The target is a SnoaL-like domain-containing protein from Alcaligenaceae.

Target sequence: MEHHLDADMPAIHTICKDLAVRTACLVDQQNYEALVQLFTPDASLVRPGGEPLVGRAQILASYQSKPKERLTRHFVTNSVVYEADLHSARMTSYVLLWSAAADSPLEAFGRKADARQVAGQFDDYLVRTEEGWRIAQRSASFQMYRE

Starting antibody Fv, with VH and VL each numbered sequentially: VH: QVQLQESGPGLVAPSQSLSITCTVSGFSLFFFNINWVRQPPGKGLEWLGMIGKNGGANYNSALKSRLSISKDNSKSQVFLKMNSLHTDDTARYYCARERLNGLKYWGQGTTVTVSS VL: DIVLTQSPASLSASVGETVTITCRASGNVYNRLAWYQQKQGKSPQLLVYYTDRLADGVPSRFSGSGSGTQYSLKINSLQPDDFGSYYCQHLFSPYTFGGGTKLEIK

Structure prediction before any mutation:
Amino acid sequence: MEHHLDADMPAIHTICKDLAVRTACLVDQQNYEALVQLFTPDASLVRPGGEPLVGRAQILASYQSKPKERLTRHFVTNSVVYEADLHSARMTSYVLLWSAAADSPLEAFGRKADARQVAGQFDDYLVRTEEGWRIAQRSASFQMYRE
Amino acid sequence: QVQLQESGPGLVAPSQSLSITCTVSGFSLFFFNINWVRQPPGKGLEWLGMIGKNGGANYNSALKSRLSISKDNSKSQVFLKMNSLHTDDTARYYCARERLNGLKYWGQGTTVTVSS
Amino acid sequence: DIVLTQSPASLSASVGETVTITCRASGNVYNRLAWYQQKQGKSPQLLVYYTDRLADGVPSRFSGSGSGTQYSLKINSLQPDDFGSYYCQHLFSPYTFGGGTKLEIK
């Protein structure tokens, strides 16, 4: 009887959704060393409008090249694991992006954000490794914006 | 439960266009990519292209100029169109759905013969 | 586009033998490689995905391995029902298939 398979699926969904949130937090903290550890060593990442990045070294270098003077908040919502087994999963997430220049004055409600706000999406393929679940593929895209 | 079924013209003349419909059931096209694959008689499998869940299409580079893939999510249908047919386009045409980085679900395929 | 070269193109083996089919990619496919079995007149059937993950219902005598540009499908204890054609395919867009391997049972 494969009873533990039924019990394992809710946990897998929770772990996968947590990974997406953790990547967003680490990007906003500019902790790119920790960020790449949430990906598999040979993972691929496509950032919006960019060419594929393959492997932790390329992913790390790409994030490290971002201006440190740009602050971001990535709000990950509507994460749906729509296909999974004990060893892999597919997930989509919506992402709302706020950003601001770090040298903008800090006012009563914080820094004035950039006029452009973007809603985007993550398309993730996640795999179970000996060290836990990791992102093996991510495609990030912009869906719409407002000003 | 997951099913795909191809419907095509059977016989088509050279230089004309081919249209094949893949009708799916048991899943939503809003979440899944659909691939097109063909197999000439006695030969191997050739990937033609796919249409993504978001509506974007990707094609075999050698055939891109002649191919168009589109879909209608509300009708659960995916459409393959190929222009300027040659006799070499004679093949069995399949639609297939990916599951977790493999083409798990296939239709039975439909044979298209390009002949005068 | 990445080219997959399968070896051998054809193979004969006896029931109970172990066979290995190889798939070499012209560029790194980053473990996004699948294997299919196709019986005469039938649609392909997925055996292995993401290099070494068995599809549901596939017997454990099938196994996949590899990384980078070199991948293999191994069939232990060959059964009469295992004859047919085998294809590798990478899923590092645009996708391509290998040329196939015809496995005949002696």

Every structure and binding effect described here is computed, not measured.

## VH Lys53Asn

What happens with VH Lys53Asn, in CDR-H2? Predicted affinity increases. The lysine forms a salt bridge with target Asp123, while the shorter, neutral asparagine hydrogen-bonds to both target Gln121 and Asp123. An amide can donate and accept hydrogen bonds, which may suit this polar patch well enough to offset the loss of bonds elsewhere, from VH Arg99 to the target Ala84 backbone and from VH Asn101 to target Arg90. This variant becomes the running best.

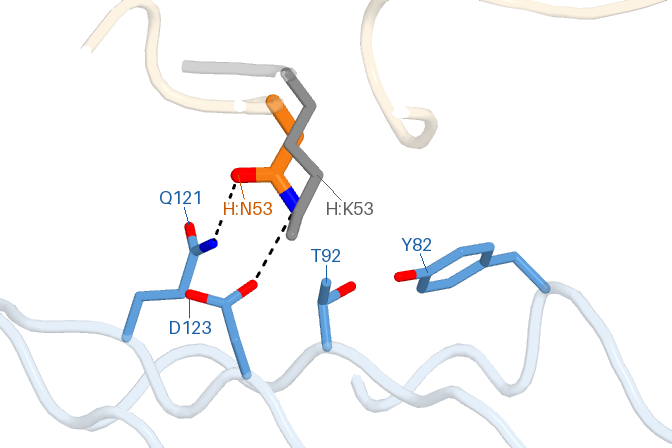
VH Lys53Asn beside target Tyr82, Thr92, Gln121 and Asp123, with the old side chain gray, the new one orange and target residues blue. Here and below, any dashes link polar atoms that lie close in one sampled model; the text goes by what most predictions agree on, which may be fewer bonds.

## VL Arg32Asn

How does VL Arg32Asn fare in CDR-L1? Predicted affinity stays about the same, and the edit is not kept. Arginine hydrogen-bonds to target Ser44 and the Ala136 backbone and lies against target Gln137, whereas asparagine only hydrogen-bonds to Gln137. New contacts elsewhere may compensate: VH Leu100 meets target Ser88, and VL Asn31 hydrogen-bonds to target Asp42.

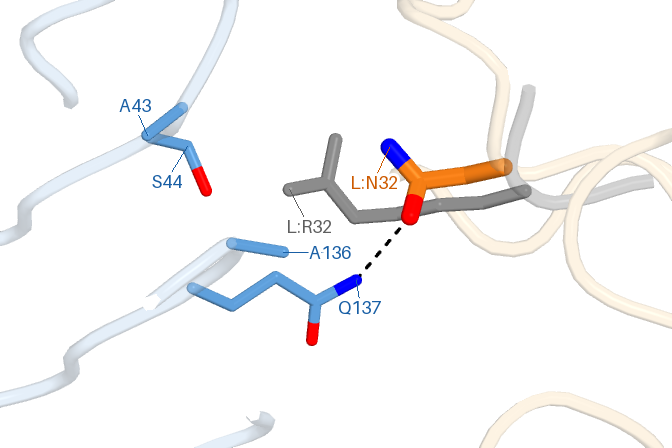
VL Arg32Asn with target Ala43, Ser44, Ala136 and Gln137.

## VL Phe92Tyr

What does VL Phe92Tyr, an added hydroxyl in CDR-L3, do? It decreases predicted affinity, so phenylalanine stays. Either ring only grazes target Ser44 and Val54, and tyrosine also brushes target Pro52. Elsewhere, VL Arg32 gains a hydrogen bond to target Gln137. These contacts do not explain the decrease.

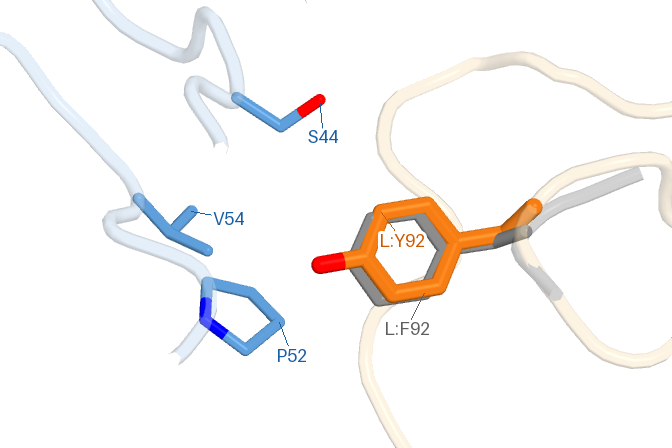
VL Phe92Tyr with target Ser44, Pro52 and Val54.

## VH Glu98Asp

Does shortening an acid in CDR-H3, through VH Glu98Asp, matter? Predicted affinity decreases sharply, and the edit is dropped. Glutamate forms a salt bridge with target Arg90, but aspartate holds no consistent contact with the target. The charge is the same, so the likely problem is reach: aspartate is one methylene shorter.

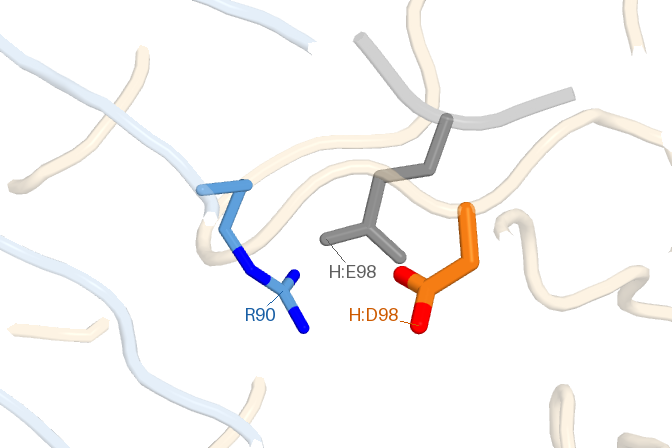
VH Glu98Asp with target Arg90.

## VH Phe31Asp

What follows from VH Phe31Asp, in CDR-H1? There is a large decrease in predicted affinity, and the running best stands. Phenylalanine rests against target Val80 and Tyr82, while the variant has no reliably predicted binding position. A small, charged side chain is probably a poor partner for this largely nonpolar surface.

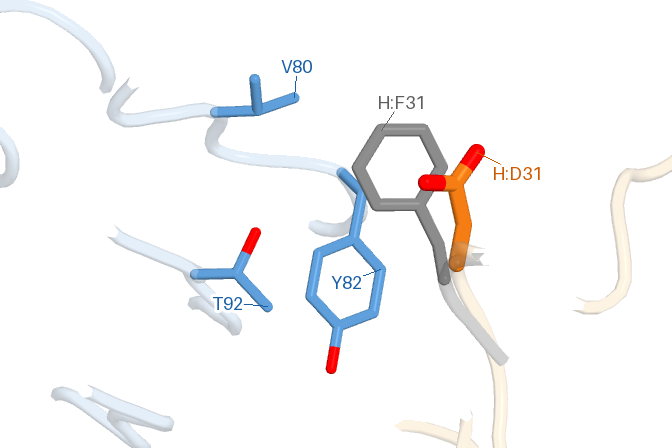
VH Phe31Asp, laid onto the earlier design's pose, with target Val80, Tyr82 and Thr92.

## VH Phe31Ile

How does the same position respond to VH Phe31Ile? Predicted affinity is essentially unchanged, and phenylalanine is retained. Isoleucine keeps the contact with target Tyr82 but not Val80, and VH Leu100 loses its backbone hydrogen bond to target Glu83. Taken with the aspartate variant, this suggests that hydrophobic character matters more here than an aromatic ring.

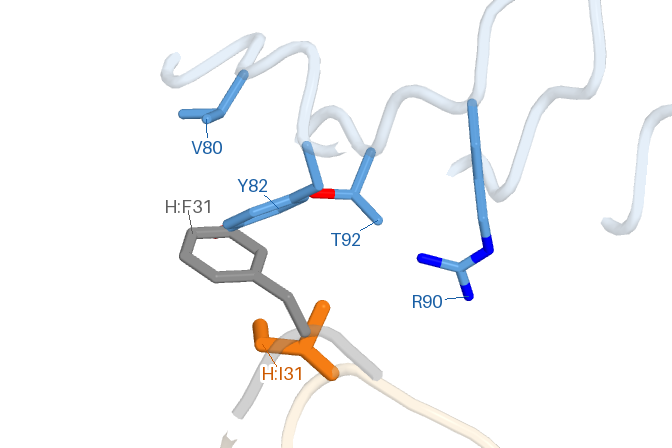
VH Phe31Ile with target Val80, Tyr82, Arg90 and Thr92.

## VH Phe32Leu and VL Tyr50Phe

What if VH Phe32Leu in CDR-H1 comes with VL Tyr50Phe in CDR-L2? Predicted affinity decreases steeply, and neither edit is carried forward. The contacts offer no explanation: VH position 32 still sits against target Tyr82 and Glu83, and VL position 50 against target Tyr125 and Val127. The cost could lie in the lost VH ring, the lost VL hydroxyl or both.

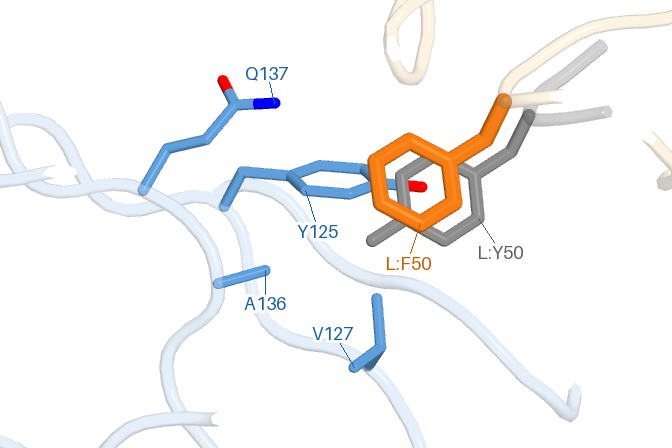
VL Tyr50Phe with target Tyr125, Val127, Ala136 and Gln137.

## VH Arg99Leu

What is the effect of VH Arg99Leu, in CDR-H3? It greatly decreases predicted affinity, so arginine stays. In the running best, arginine lies against target Glu83; with leucine, the antibody cannot be placed on the target with confidence. A positive charge near that acid may matter even without a salt bridge, though the leucine's different shape could also be responsible.

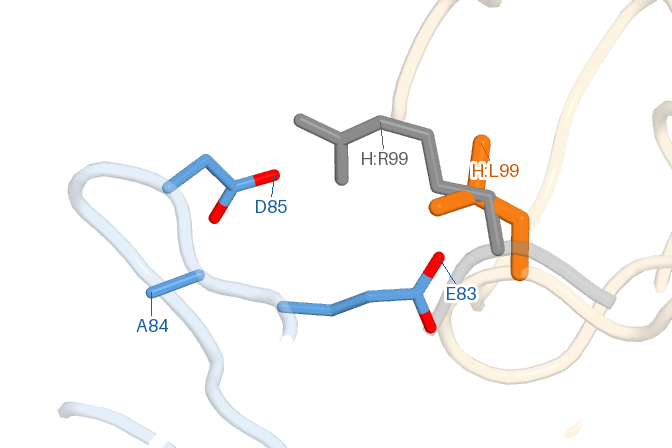
VH Arg99Leu with target Glu83, Ala84 and Asp85.

## VH Arg97His

Where does VH Arg97His, also in CDR-H3, take the design? Predicted affinity decreases by a wide margin, and the edit is discarded. Arginine makes a salt bridge with target Glu83, whereas the variant's binding arrangement is uncertain. Histidine is shorter and mostly uncharged at neutral pH, so it probably cannot sustain that pairing.

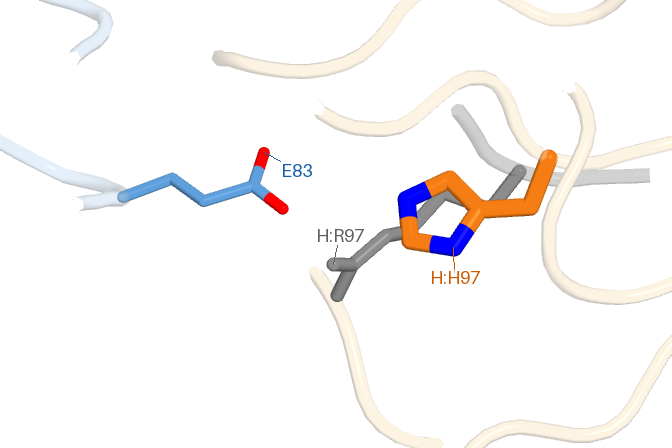
VH Arg97His with target Glu83.

## VH Phe32Leu and VH Glu98Asp

How do VH Phe32Leu and VH Glu98Asp behave together? The pair brings a large decrease in predicted affinity and is not kept. In the running best, the phenylalanine contacts target Tyr82 and Glu83 and the glutamate pairs with target Arg90. The variant gives no dependable structure to compare. Since VH Glu98Asp is very costly alone, this result says little about the leucine.

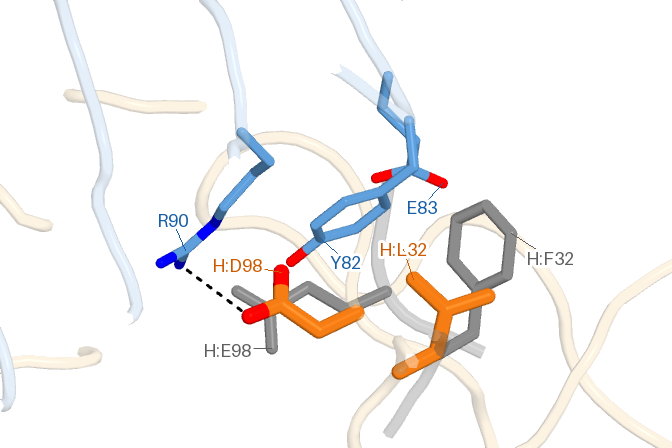
VH Phe32Leu and VH Glu98Asp with target Tyr82, Glu83 and Arg90.

## VL Tyr30Leu and VL Asn31Lys

What comes of the neighboring CDR-L1 edits VL Tyr30Leu and VL Asn31Lys? Predicted affinity increases, and both enter the running best. Leucine takes over the tyrosine's contact with target Val54, while lysine, like the asparagine before it, only skims target Asp42. VL Phe92 also gains a contact with target Pro52. Leucine may fit the nonpolar valine better, or lysine may be drawn to the aspartate from a distance, but neither edit can be credited alone.

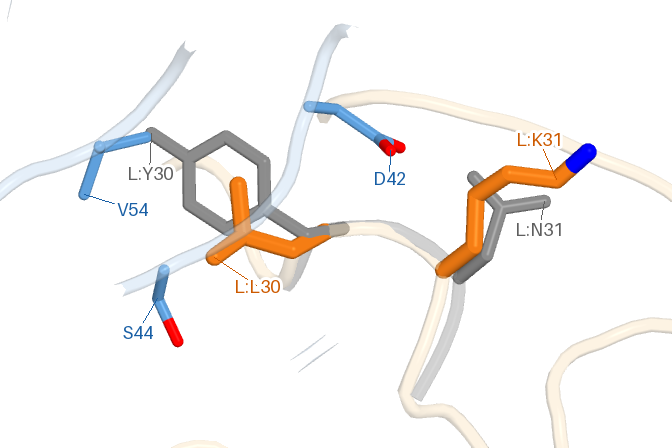
VL Tyr30Leu and VL Asn31Lys with target Asp42, Ser44 and Val54.

## VH Phe32Trp

What does the larger ring of VH Phe32Trp change in CDR-H1? Predicted affinity decreases, so phenylalanine remains. Tryptophan keeps the contacts with target Tyr82 and Glu83 and adds a hydrogen bond to the latter, but VL Phe92 loses its contact with target Val54. The extra bulk may shift the fit across the interface at a cost that outweighs the new bond.

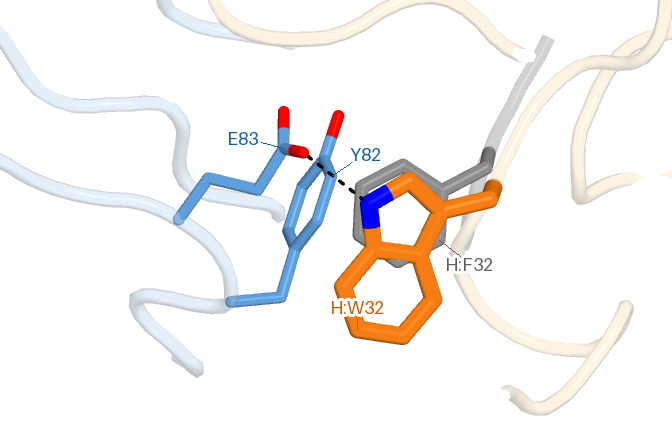
VH Phe32Trp with target Tyr82 and Glu83.

## VH Asn101Met

How does VH Asn101Met play out in CDR-H3? The edit increases predicted affinity and joins the running best. Asparagine lies against target Tyr125, and methionine keeps that contact while extending to target Gln137. Its longer, flexible, nonpolar chain plausibly covers this surface better than an amide that, at this stage, makes no hydrogen bond to the target.

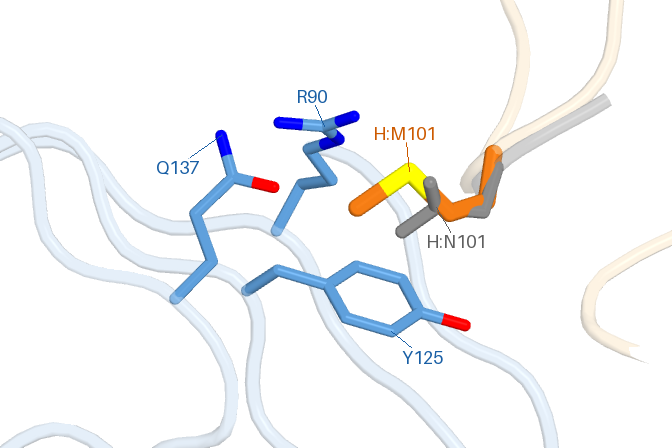
VH Asn101Met with target Arg90, Tyr125 and Gln137.

## VH Asn53Lys and VL Arg32Trp

What happens when VH Asn53Lys restores the CDR-H2 lysine alongside VL Arg32Trp in CDR-L1? Predicted affinity decreases sharply, and the running best is unchanged. Lysine trades the hydrogen bonds to target Gln121 and Asp123 for a salt bridge with Asp123, and brings its charge close to the positive target Arg90. Tryptophan stays against target Gln137 but lacks the arginine's hydrogen bonds to target Ser44, Gln137 and the Ala136 backbone.

Elsewhere, VH Phe31 loses a backbone hydrogen bond to target Tyr82, VH Leu100 exchanges contact with target Tyr125 for Ser88, and VL Arg53 gains a hydrogen bond to the target Arg128 backbone. The earlier comparison at VH position 53 suggests that lysine contributes to the decrease, perhaps through charge repulsion. The tryptophan's share is unknown.

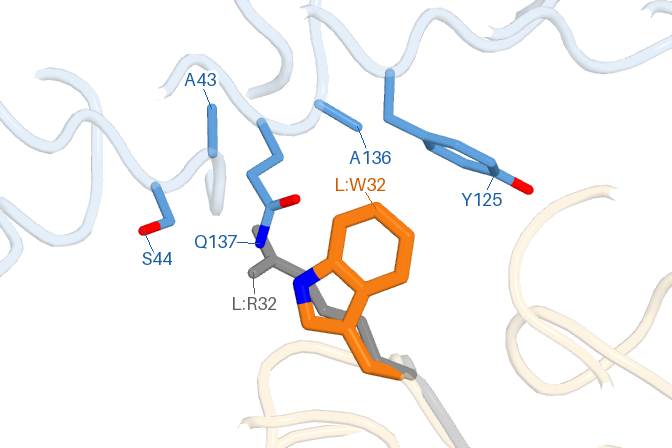
VL Arg32Trp with target Ala43, Ser44, Tyr125, Ala136 and Gln137.

## The resulting design

The best design overall carries VH Lys53Asn, VH Asn101Met, VL Tyr30Leu and VL Asn31Lys. Its predicted affinity is far higher than that of the starting design, and its interface is modelled with confidence.

Final sequence: VH: QVQLQESGPGLVAPSQSLSITCTVSGFSLFFFNINWVRQPPGKGLEWLGMIGNNGGANYNSALKSRLSISKDNSKSQVFLKMNSLHTDDTARYYCARERLMGLKYWGQGTTVTVSS VL: DIVLTQSPASLSASVGETVTITCRASGNVLKRLAWYQQKQGKSPQLLVYYTDRLADGVPSRFSGSGSGTQYSLKINSLQPDDFGSYYCQHLFSPYTFGGGTKLEIK

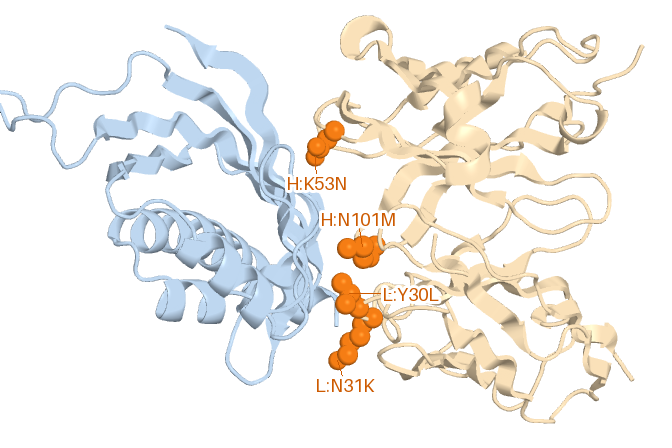
The whole final complex, with the target pale blue, the binder pale orange and side chains that differ from the start as orange spheres.

## What this target wants

The predictions favor a CDR-H3 whose long, charged side chains complement the target's strands: VH Arg97 and Arg99 at target Glu83, and VH Glu98 at target Arg90. Beside them, VH Met101 is preferred to asparagine over target Tyr125 and Gln137. In CDR-H1, they favor a hydrophobic VH residue 31, phenylalanine or isoleucine, against target Tyr82, with phenylalanine at VH position 32. At VH position 53, a neutral amide facing target Gln121 and Asp123 does better than lysine.

In VL, Leu30 and Lys31 are favored as a pair near target Val54 and Asp42, and position 32 accepts arginine or asparagine, both able to hydrogen-bond to target Gln137. VH Leu100 lies across target Glu83, Ala84, Asp85, Ala89 and Tyr125, while VL Tyr49, Tyr50 and Arg53 meet the patch formed by target Asp85, His87, Tyr125 and Val127. These binder residues help form the modelled interface, but no variant isolates their contributions.

The predictions argue most strongly against shortening the CDR-H3 acid, replacing its arginines with shorter, largely uncharged residues, or putting an acid at VH position 31. They also disfavor tryptophan at VH position 32 and tyrosine at VL position 92. VH Phe32Leu, VL Tyr50Phe and VL Arg32Trp appear only in combinations that fare badly, so they call for caution, though their individual effects are unknown.